# A nanobody against poxvirus profilin

The surface this nanobody covers on poxvirus profilin is a patch of mostly nonpolar strand residues, bordered by loops bearing lysines and a helix bearing adjacent arginines.

Target sequence: MAAEWHKIIEDVSKNNKFEDAAIVDYKTKKNVLAAIPNRTFAKIIPGEVIALITNRNILKPRIGQKFFIVYTNSLMDENTYTMELLTGYAPVSPIVIARTHTALIFLMGKPTTSRREVYRTCRDYATNVRATGN

Starting nanobody: QVQLQESGGGLVQAGGSLRLSCAASGFPLSDYNNGWYRQAPGKEREFVAWINVGGRIIYADSVKGRFTISRDNAKNTVYLQMNSLKPEDTAVYYCARVRITRDDVDTYWGQGTQVTVSS

Predicted complex (target, then binder):
């Protein structure tokens, strides 16, 4: 499983449409499993993960010591399993969090990357991981 | 011709108040998410206050309890009432319109208005 997390991050890192990405455990230690180094999502801490998965009404989560604005939250819905956010700072960039059975996949687009593309890419990774039982 | 025009900035003593206005033309503000952001020299432009299409309001922690965002749909204007101002509130304040569609996120910025809080 660790090799698959790093492959997802490697694939995203090579794609010029994305600014940041991380995969974070939410079942046990709630630690970063893989991330683009030296970016915001690499700094995610367990308390931030707990807030995302337990507060169904969260609007201004802290993620990697920065604030974001939630505008769609279906993260804990088993059919959708996504949350959509914007950066709480400029440039305003789209973020999607997708939940697998064991992890959260965070993906940030560049400001010019369409929201649909960030959503589909992040959700597709989560769907593929879920298909393996993870 | 879409336009956002900020006004109401200026110099004020610490502890004072200012009211910023953002007048929109060419589109109805009520159809959009509206926000105030600020940028101090050498810093990134950061979120201050936001009111979404549904009327839900969000504040940055640093301004919560001191600043109030409001929207007057009849005047097509968003306001930021700033009370108990501090020197760290010194920044250029920008009004923003954020459009979230099925496919895109589109942010339109005003020109900004300077707020300077002297100690």
């Amino acid at each position: 499983m660790a090799a698959e997390w790093h492959k997802i991050i490697e694939d995203v890192s090579k794609n010029n449409k994305f600014e940041d990405a991380a995969i974070v455990d939410y079942k046990t230690k709630k630690n970063v499993l893989a991330a683009i180094p030296n970016r915001t999502f690499a700094k995610i801490i367990p308390g931030e993960v707990i807030a995302l998965i337990t507060n169904r009404n969260i609007l201004k989560p802290r993620i990697g010591q920065k604030f974001f604005i939630v505008y769609t939250n279906s993260l804990m819905d088993e059919n959708t399993y996504t949350m959509e956010l914007l950066t709480g700072y400029a440039p305003v960039s789209p973020i999607v969090i997708a939940r697998t059975h064991t992890a959260l996949i965070f993906l940030m687009g560049k400001p010019t990357t369409s929201r649909r593309e960030v959503y589909r890419t992040c959700r597709d990774y989560a769907t593929n991981v879920r298909a393996t039982g993870n | 011709q879409v336009q956002l025009q900020e006004s109401g900035g200026g110099l004020v003593q610490a502890g004072g108040s200012l009211r910023l206005s953002c007048a929109a033309s060419g589109f109805p503000l009520s159809d959009y998410n509206n926000g105030w952001y600020r940028q101090a020299p050498g810093k990134e432009r950061e979120f201050v206050a936001w009111i979404n299409v549904g009327g839900r309001i969000i504040y940055a922690d640093s301004v919560k309890g001191r600043f109030t965002i409001s929207r007057d749909n009849a005047k097509n204007t968003v306001y930021l009432q700033m009370n108990s101002l501090k020197p760290e509130d010194t920044a250029v304040y920008y009004c923003a319109r954020v459009r979230i569609t099925r496919d895109d996120v589109d942010t339109y910025w005003g020109q900004g208005t300077q707020v300077t809080v002297s100690s």

All structures and binding effects here are computed predictions, not experimental results. Numbering runs sequentially along each chain, without an antibody scheme. Mutations are always in the binder, and each variant is built on and compared with the incumbent, the best design so far.

## CDR3 and the target helix

Variant 1. What follows from Ile100 to Phe with Asp104 to Asn? Ile100 rests against target Tyr71 and Arg115, while Asp104 only grazes target Ser114 and Arg115.

Prediction: The modelled interaction gets weaker. No reliable pose emerges, so new contacts are unknown, but a ring may be too bulky beside target Tyr71.

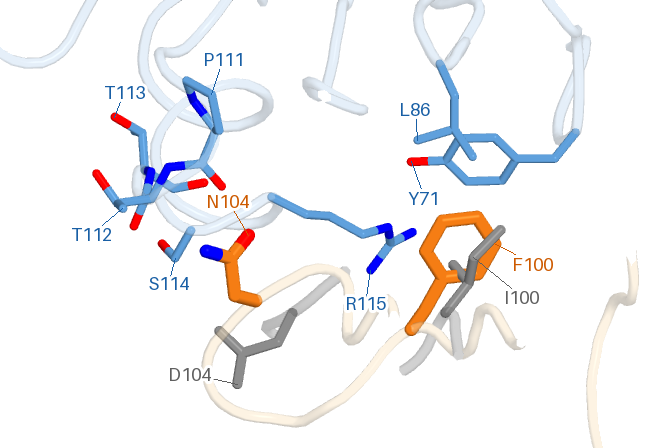
Ile100 to Phe and Asp104 to Asn, overlaid on the earlier pose near target Tyr71 and Arg115, with old side chains gray, new ones orange and target residues blue. Throughout, dashed lines are the polar contacts of just the one model drawn; some don't hold up in repeat predictions, and the text doesn't count them.

Variant 2. What if Asp104 to Asn accompanies Val105 to Tyr instead? Val105 nestles against target Leu86 and Arg115.

Prediction: Predicted affinity is lower. The binder's placement is uncertain; tyrosine perhaps needs more room than valine's site offers.

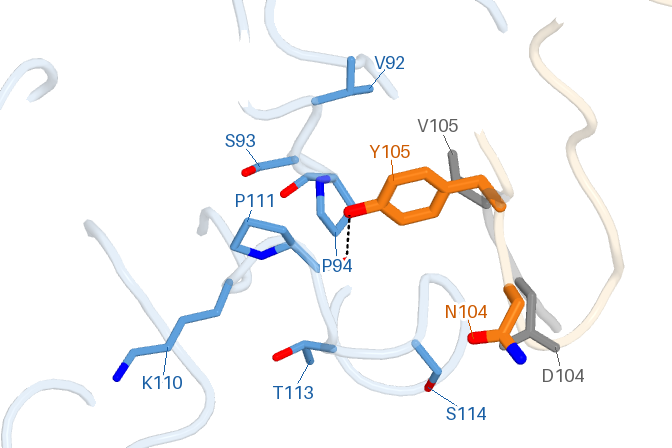
Val105 to Tyr and Asp104 to Asn, with target Val92, Pro94 and Pro111.

Variant 3. How does Asp104 to Asn fare with Thr101 to Ser? Thr101 has a backbone hydrogen bond with target Arg115.

Prediction: This variant is predicted to bind better and becomes the incumbent. Ser101 keeps the bond, Asn104 stays peripheral, and binder Asp103 gains a backbone hydrogen bond with target Ser114. The loop may settle more comfortably, though neither mutation can be credited alone.

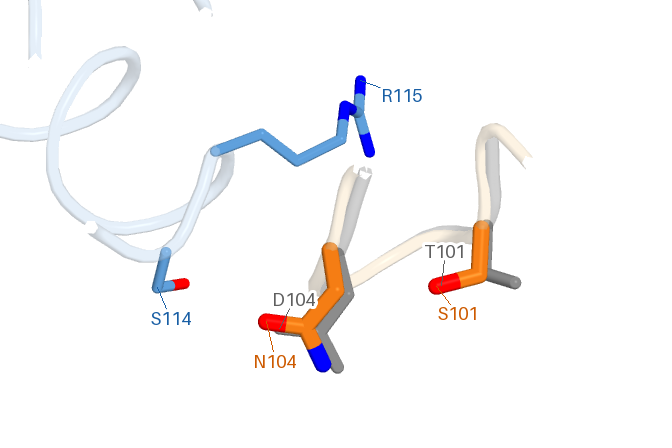
Thr101 to Ser and Asp104 to Asn, with target Ser114 and Arg115.

Variant 4. What about Ile100 to Val with Asp103 to Trp? Ile100 contacts target Tyr71 and Arg115; Asp103 makes backbone hydrogen bonds with target Ser114 and Arg115 and a salt bridge with Arg116.

Prediction: Predicted affinity is much lower, with no dependable pose. Tryptophan cannot form the salt bridge and valine offers less packing surface, so either could contribute.

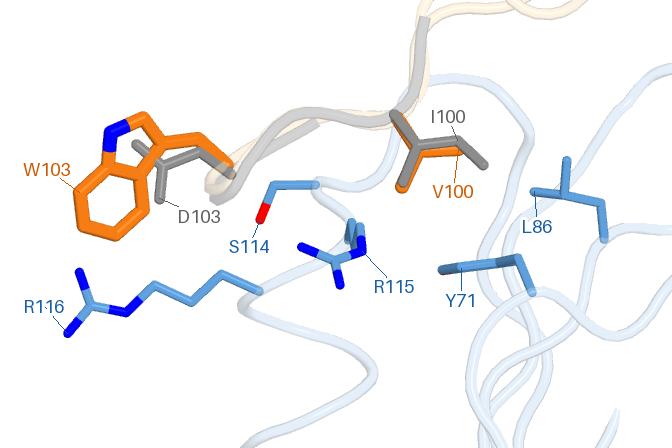
Asp103 to Trp and Ile100 to Val, with target Tyr71, Arg115 and Arg116.

Variant 5. What results from Asn104 to Asp with Val105 to Phe? Asn104 brushes target Ser114 and Arg115; Val105 sits against target Leu86 and Arg115.

Prediction: The modelled interaction gets far weaker. The geometry is unresolved, but the result again suggests that a ring fits poorly at 105; the reversal at 104 may add to the cost.

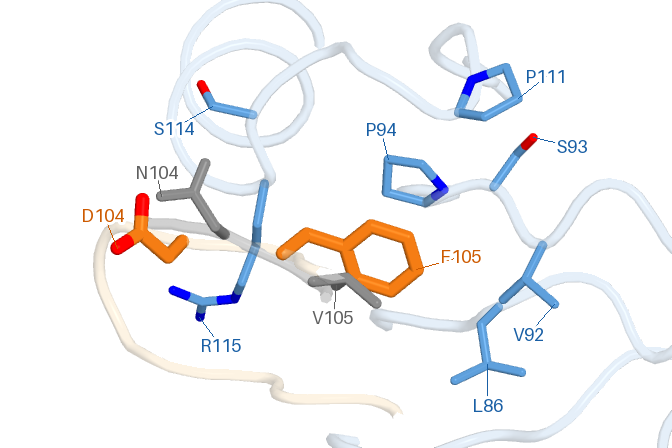
Val105 to Phe and Asn104 to Asp, with target Leu86, Val92 and Arg115.

Variant 6. How do Ser101 to Trp and Val105 to Asp perform? Ser101 has the backbone bond with target Arg115, and Val105 touches that arginine and target Leu86.

Prediction: This variant is predicted to bind much worse and cannot be placed reliably. Burying a charge against leucine is probably costly, and tryptophan may crowd the loop.

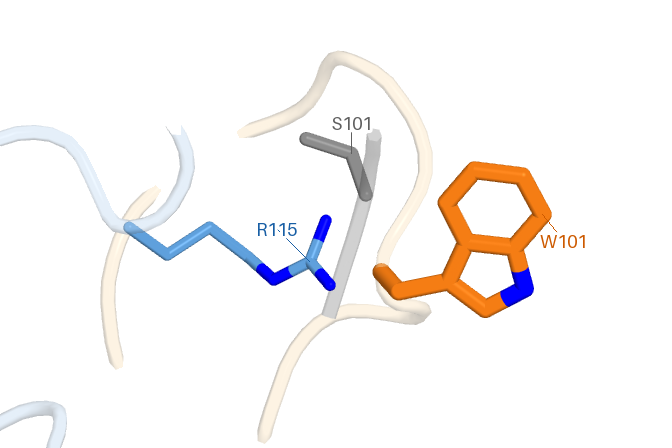
Ser101 to Trp, overlaid on the earlier pose beside target Arg115.

Variant 7. What happens with Val98 to Tyr and Arg102 to Asp? Val98 scarcely reaches target Leu86. Arg102 has a backbone hydrogen bond with target Arg115 and lies near the similarly charged target Arg116.

Prediction: Predicted affinity is far lower, and no clear pose forms. Any relief of charge repulsion seems outweighed, perhaps by tyrosine's bulk or an altered loop shape.

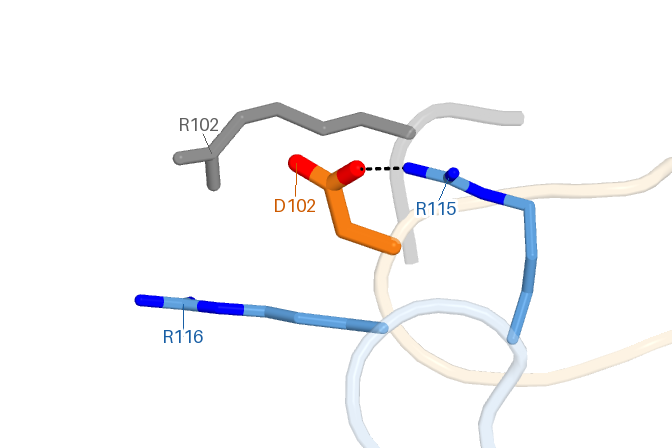
Arg102 to Asp, with target Arg115 and Arg116.

## CDR1, beside the interface

Variant 8. What do Pro28 to Thr and Leu29 to Val do? Neither original residue touches the target consistently.

Prediction: Predicted affinity is higher, and both mutations join the incumbent. The new residues also lack steady target contacts, so contacts do not explain the gain.

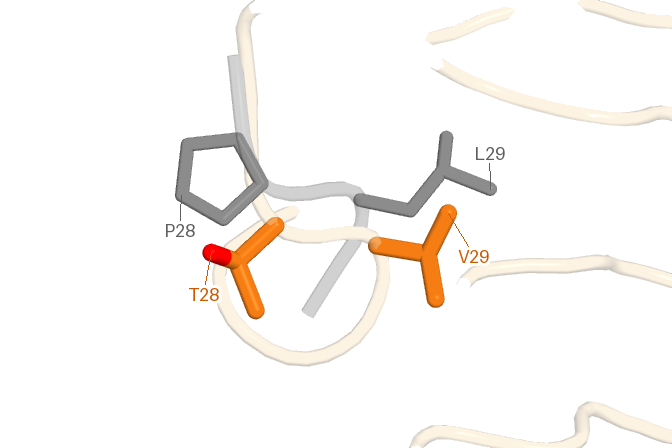
Pro28 to Thr and Leu29 to Val, with no target residue close enough to draw.

## CDR2 and CDR3 across the strands and their borders

Variant 9. What is the effect of Trp50 to Asn with Arg102 to Asn? Trp50 lies against target Ile69, and Arg102 has its backbone bond with target Arg115.

Prediction: The modelled interaction gets much weaker, leaving the pose uncertain. A small polar residue probably covers Ile69 poorly, though losing Arg102 may also matter.

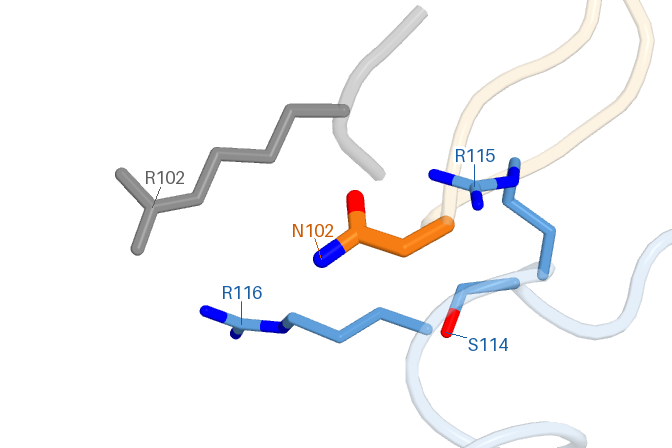
Arg102 to Asn, overlaid on the earlier pose near target Ser114, Arg115 and Arg116.

Variant 10. What if Arg102 to Asp comes with Thr107 to Leu? Arg102 sits by target Arg115 and Arg116, while Thr107 leans on target Val92.

Prediction: The pair is predicted to bind far worse. Asp102 keeps the backbone bond and adds a salt bridge with target Arg115, and Leu107 still meets Val92. However, binder Ile100 loses its packing against target Arg115, as does binder Trp109 against target Ala90. The new charge pair apparently cannot repay those losses.

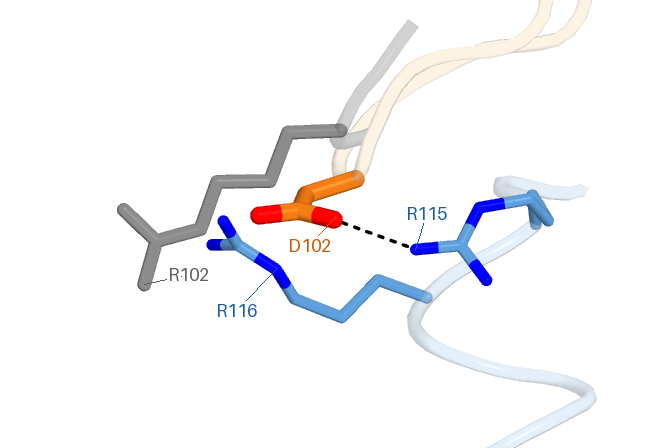
Arg102 to Asp, beside target Arg115 and Arg116.

Variant 11. How does Ile58 to Gln fare with Arg102 to Gln? Ile58 presses against target Leu59 and Lys60; Arg102 hydrogen-bonds to target Arg115.

Prediction: Predicted affinity is much lower. Without a trustworthy pose the cause is unclear, but a polar amide may suit Leu59 less than isoleucine does.

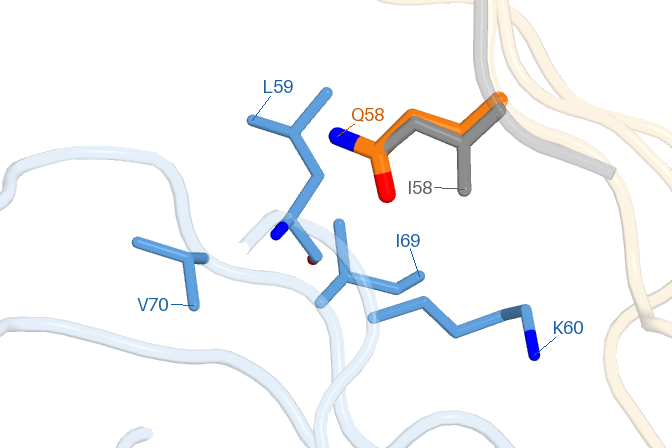
Ile58 to Gln, with target Leu59, Lys60 and Ile69.

Variant 12. What comes of Arg102 to Glu with Thr107 to Glu? Arg102 neighbours target Arg115 and Arg116, and Thr107 contacts target Val92.

Prediction: The modelled interaction becomes far weaker, with no settled geometry. Glutamate may be unwelcome against nonpolar Val92, and another variant with an acid at 102 brings no net benefit.

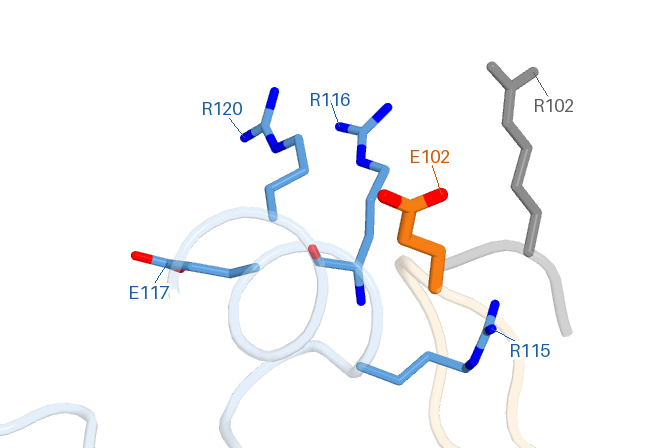
Arg102 to Glu, overlaid on the earlier pose near target Arg115, Arg116 and Glu117.

Variant 13. What about Arg102 to Gly with Asp103 to Phe? Both original residues have backbone bonds with target Arg115, and Asp103 pairs with target Arg116.

Prediction: This variant is predicted to bind much worse, and its placement is unreliable. Glycine may loosen the loop, while phenylalanine removes the charge that complements Arg116.

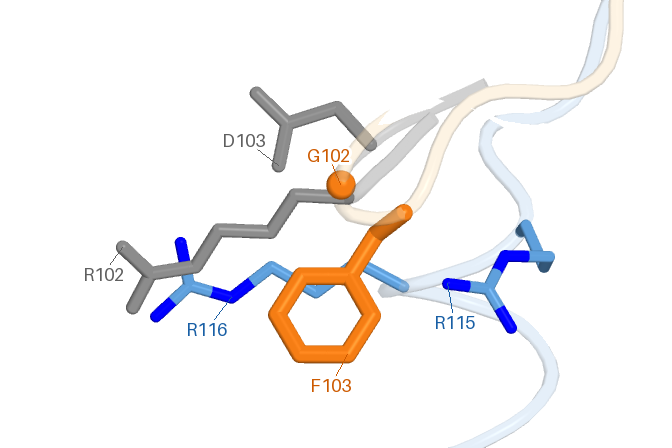
Asp103 to Phe and Arg102 to Gly, with target Arg115 and Arg116.

Variant 14. What follows from Asp103 to Glu with Thr107 to Gln? Asp103 engages target Arg115 and Arg116; Thr107 touches target Val92.

Prediction: Predicted affinity is far lower, with no convincing pose. Keeping the charge is not enough here: side-chain length may matter at 103, or glutamine may fit poorly at 107.

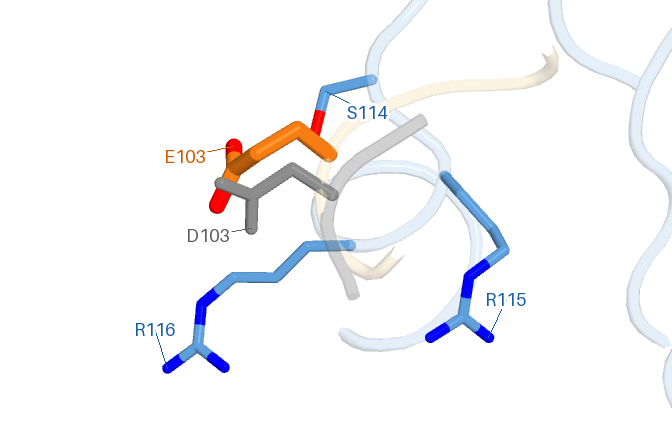
Asp103 to Glu, with target Ser114, Arg115 and Arg116.

Variant 15. How do Ile100 to Leu and Asp103 to Tyr perform? Ile100 lies against target Tyr71 and Arg115, while Asp103 bonds with target Arg115 and Arg116.

Prediction: The modelled interaction gets much weaker, and new contacts cannot be assigned. Losing the salt bridge is a plausible cause, as is leucine's different branching.

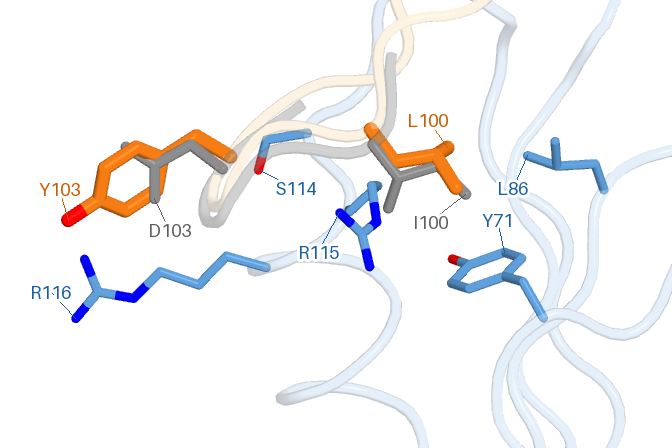
Ile100 to Leu and Asp103 to Tyr, with target Tyr71, Arg115 and Arg116.

## The Leu59 loop of the target and the CDR3 side

Variant 16. What happens with Asn52 to Ser and Arg56 to Asp in CDR2? Asn52 has no persistent target contact, and Arg56 rests on target Leu59.

Prediction: The variant is predicted to bind better and becomes the incumbent. Ser52 makes no steady contact, and Asp56 only skims Leu59, so direct contacts do not explain the gain. A more negative binder may suit this positively charged site, but that is conjecture.

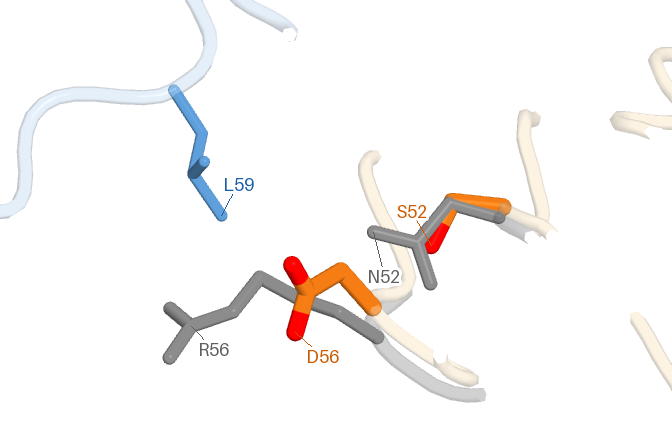
Arg56 to Asp and Asn52 to Ser, with target Leu59.

Variant 17. What results from Ser101 to Asp with Val105 to Gly? Ser101 has its backbone bond with target Arg115; Val105 contacts target Leu86 and Arg115.

Prediction: Predicted affinity is much lower, and the pose is uncertain. Glycine probably leaves a gap over Leu86, although Asp101 may share the blame.

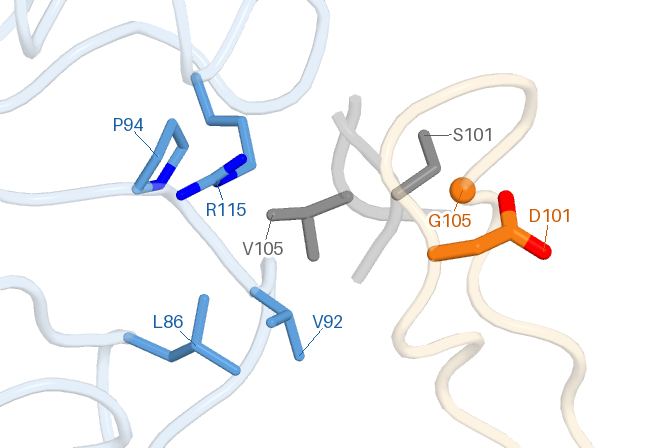
Val105 to Gly and Ser101 to Asp, overlaid on the earlier pose near target Leu86 and Arg115.

Variant 18. What do Ile58 to Met and Thr107 to Ile do? Ile58 meets target Leu59 and Lys60, and Thr107 meets target Val92.

Prediction: The modelled interaction gets far weaker, without a dependable pose. Both replacements are nonpolar, which suggests that shape matters at one or both sites.

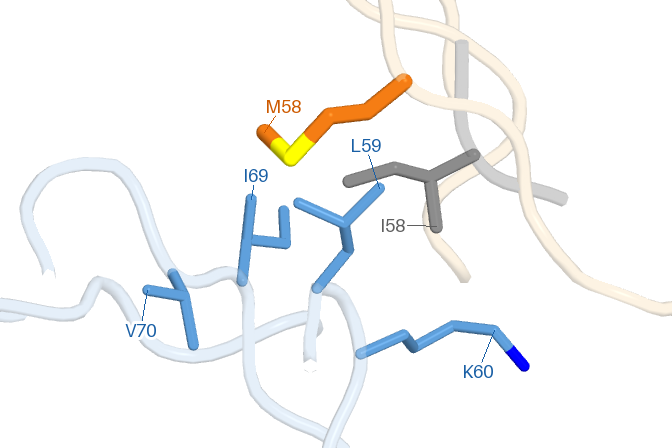
Ile58 to Met, with target Leu59, Lys60 and Ile69.

## The whole interface

The best design is variant 16, which is predicted to bind far better than the start. It carries Pro28 to Thr, Leu29 to Val, Asn52 to Ser, Arg56 to Asp, Thr101 to Ser and Asp104 to Asn. Confidence in its modelled interface is moderate.

Final nanobody: QVQLQESGGGLVQAGGSLRLSCAASGFTVSDYNNGWYRQAPGKEREFVAWISVGGDIIYADSVKGRFTISRDNAKNTVYLQMNSLKPEDTAVYYCARVRISRDNVDTYWGQGTQVTVSS

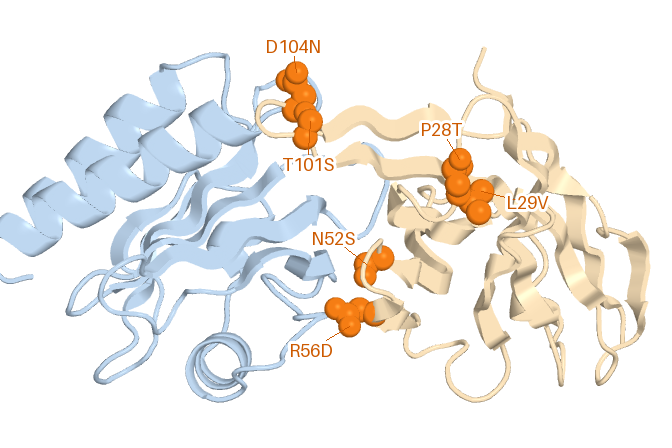
The final complex, with the target pale blue, the binder pale orange and side chains that differ from the start as orange spheres.

The predictions favor a CDR3 whose positions 101 to 103 make backbone hydrogen bonds with target Arg115, with a small serine at 101 and aspartate at 103 to pair with target Arg116. On either side they favor compact, branched nonpolar residues: Ile100 against target Tyr71 and Val105 against target Leu86. They also favor keeping Arg102 despite its positive neighbour.

Elsewhere, binder Trp50 and Phe47 supply aromatic cover for target Ile69, Ile58 fits against target Leu59 and Lys60, and Thr107 and Trp109 meet target Val92. In the framework, Glu44 and Asp61 pair with target Lys66 and Lys60, while Arg45 and Phe47 bond backbone to backbone with target Ala90 and Gly88. No variant tests the framework contacts.

Because mutations come in pairs, conclusions about single positions remain inferences. Within that limit, the predictions favor varying the periphery while avoiding rings, charge or glycine at 105, aromatic residues at 103, reshaped side chains at 50, 58, 100 and 107, and new salt bridges that come at the expense of packing.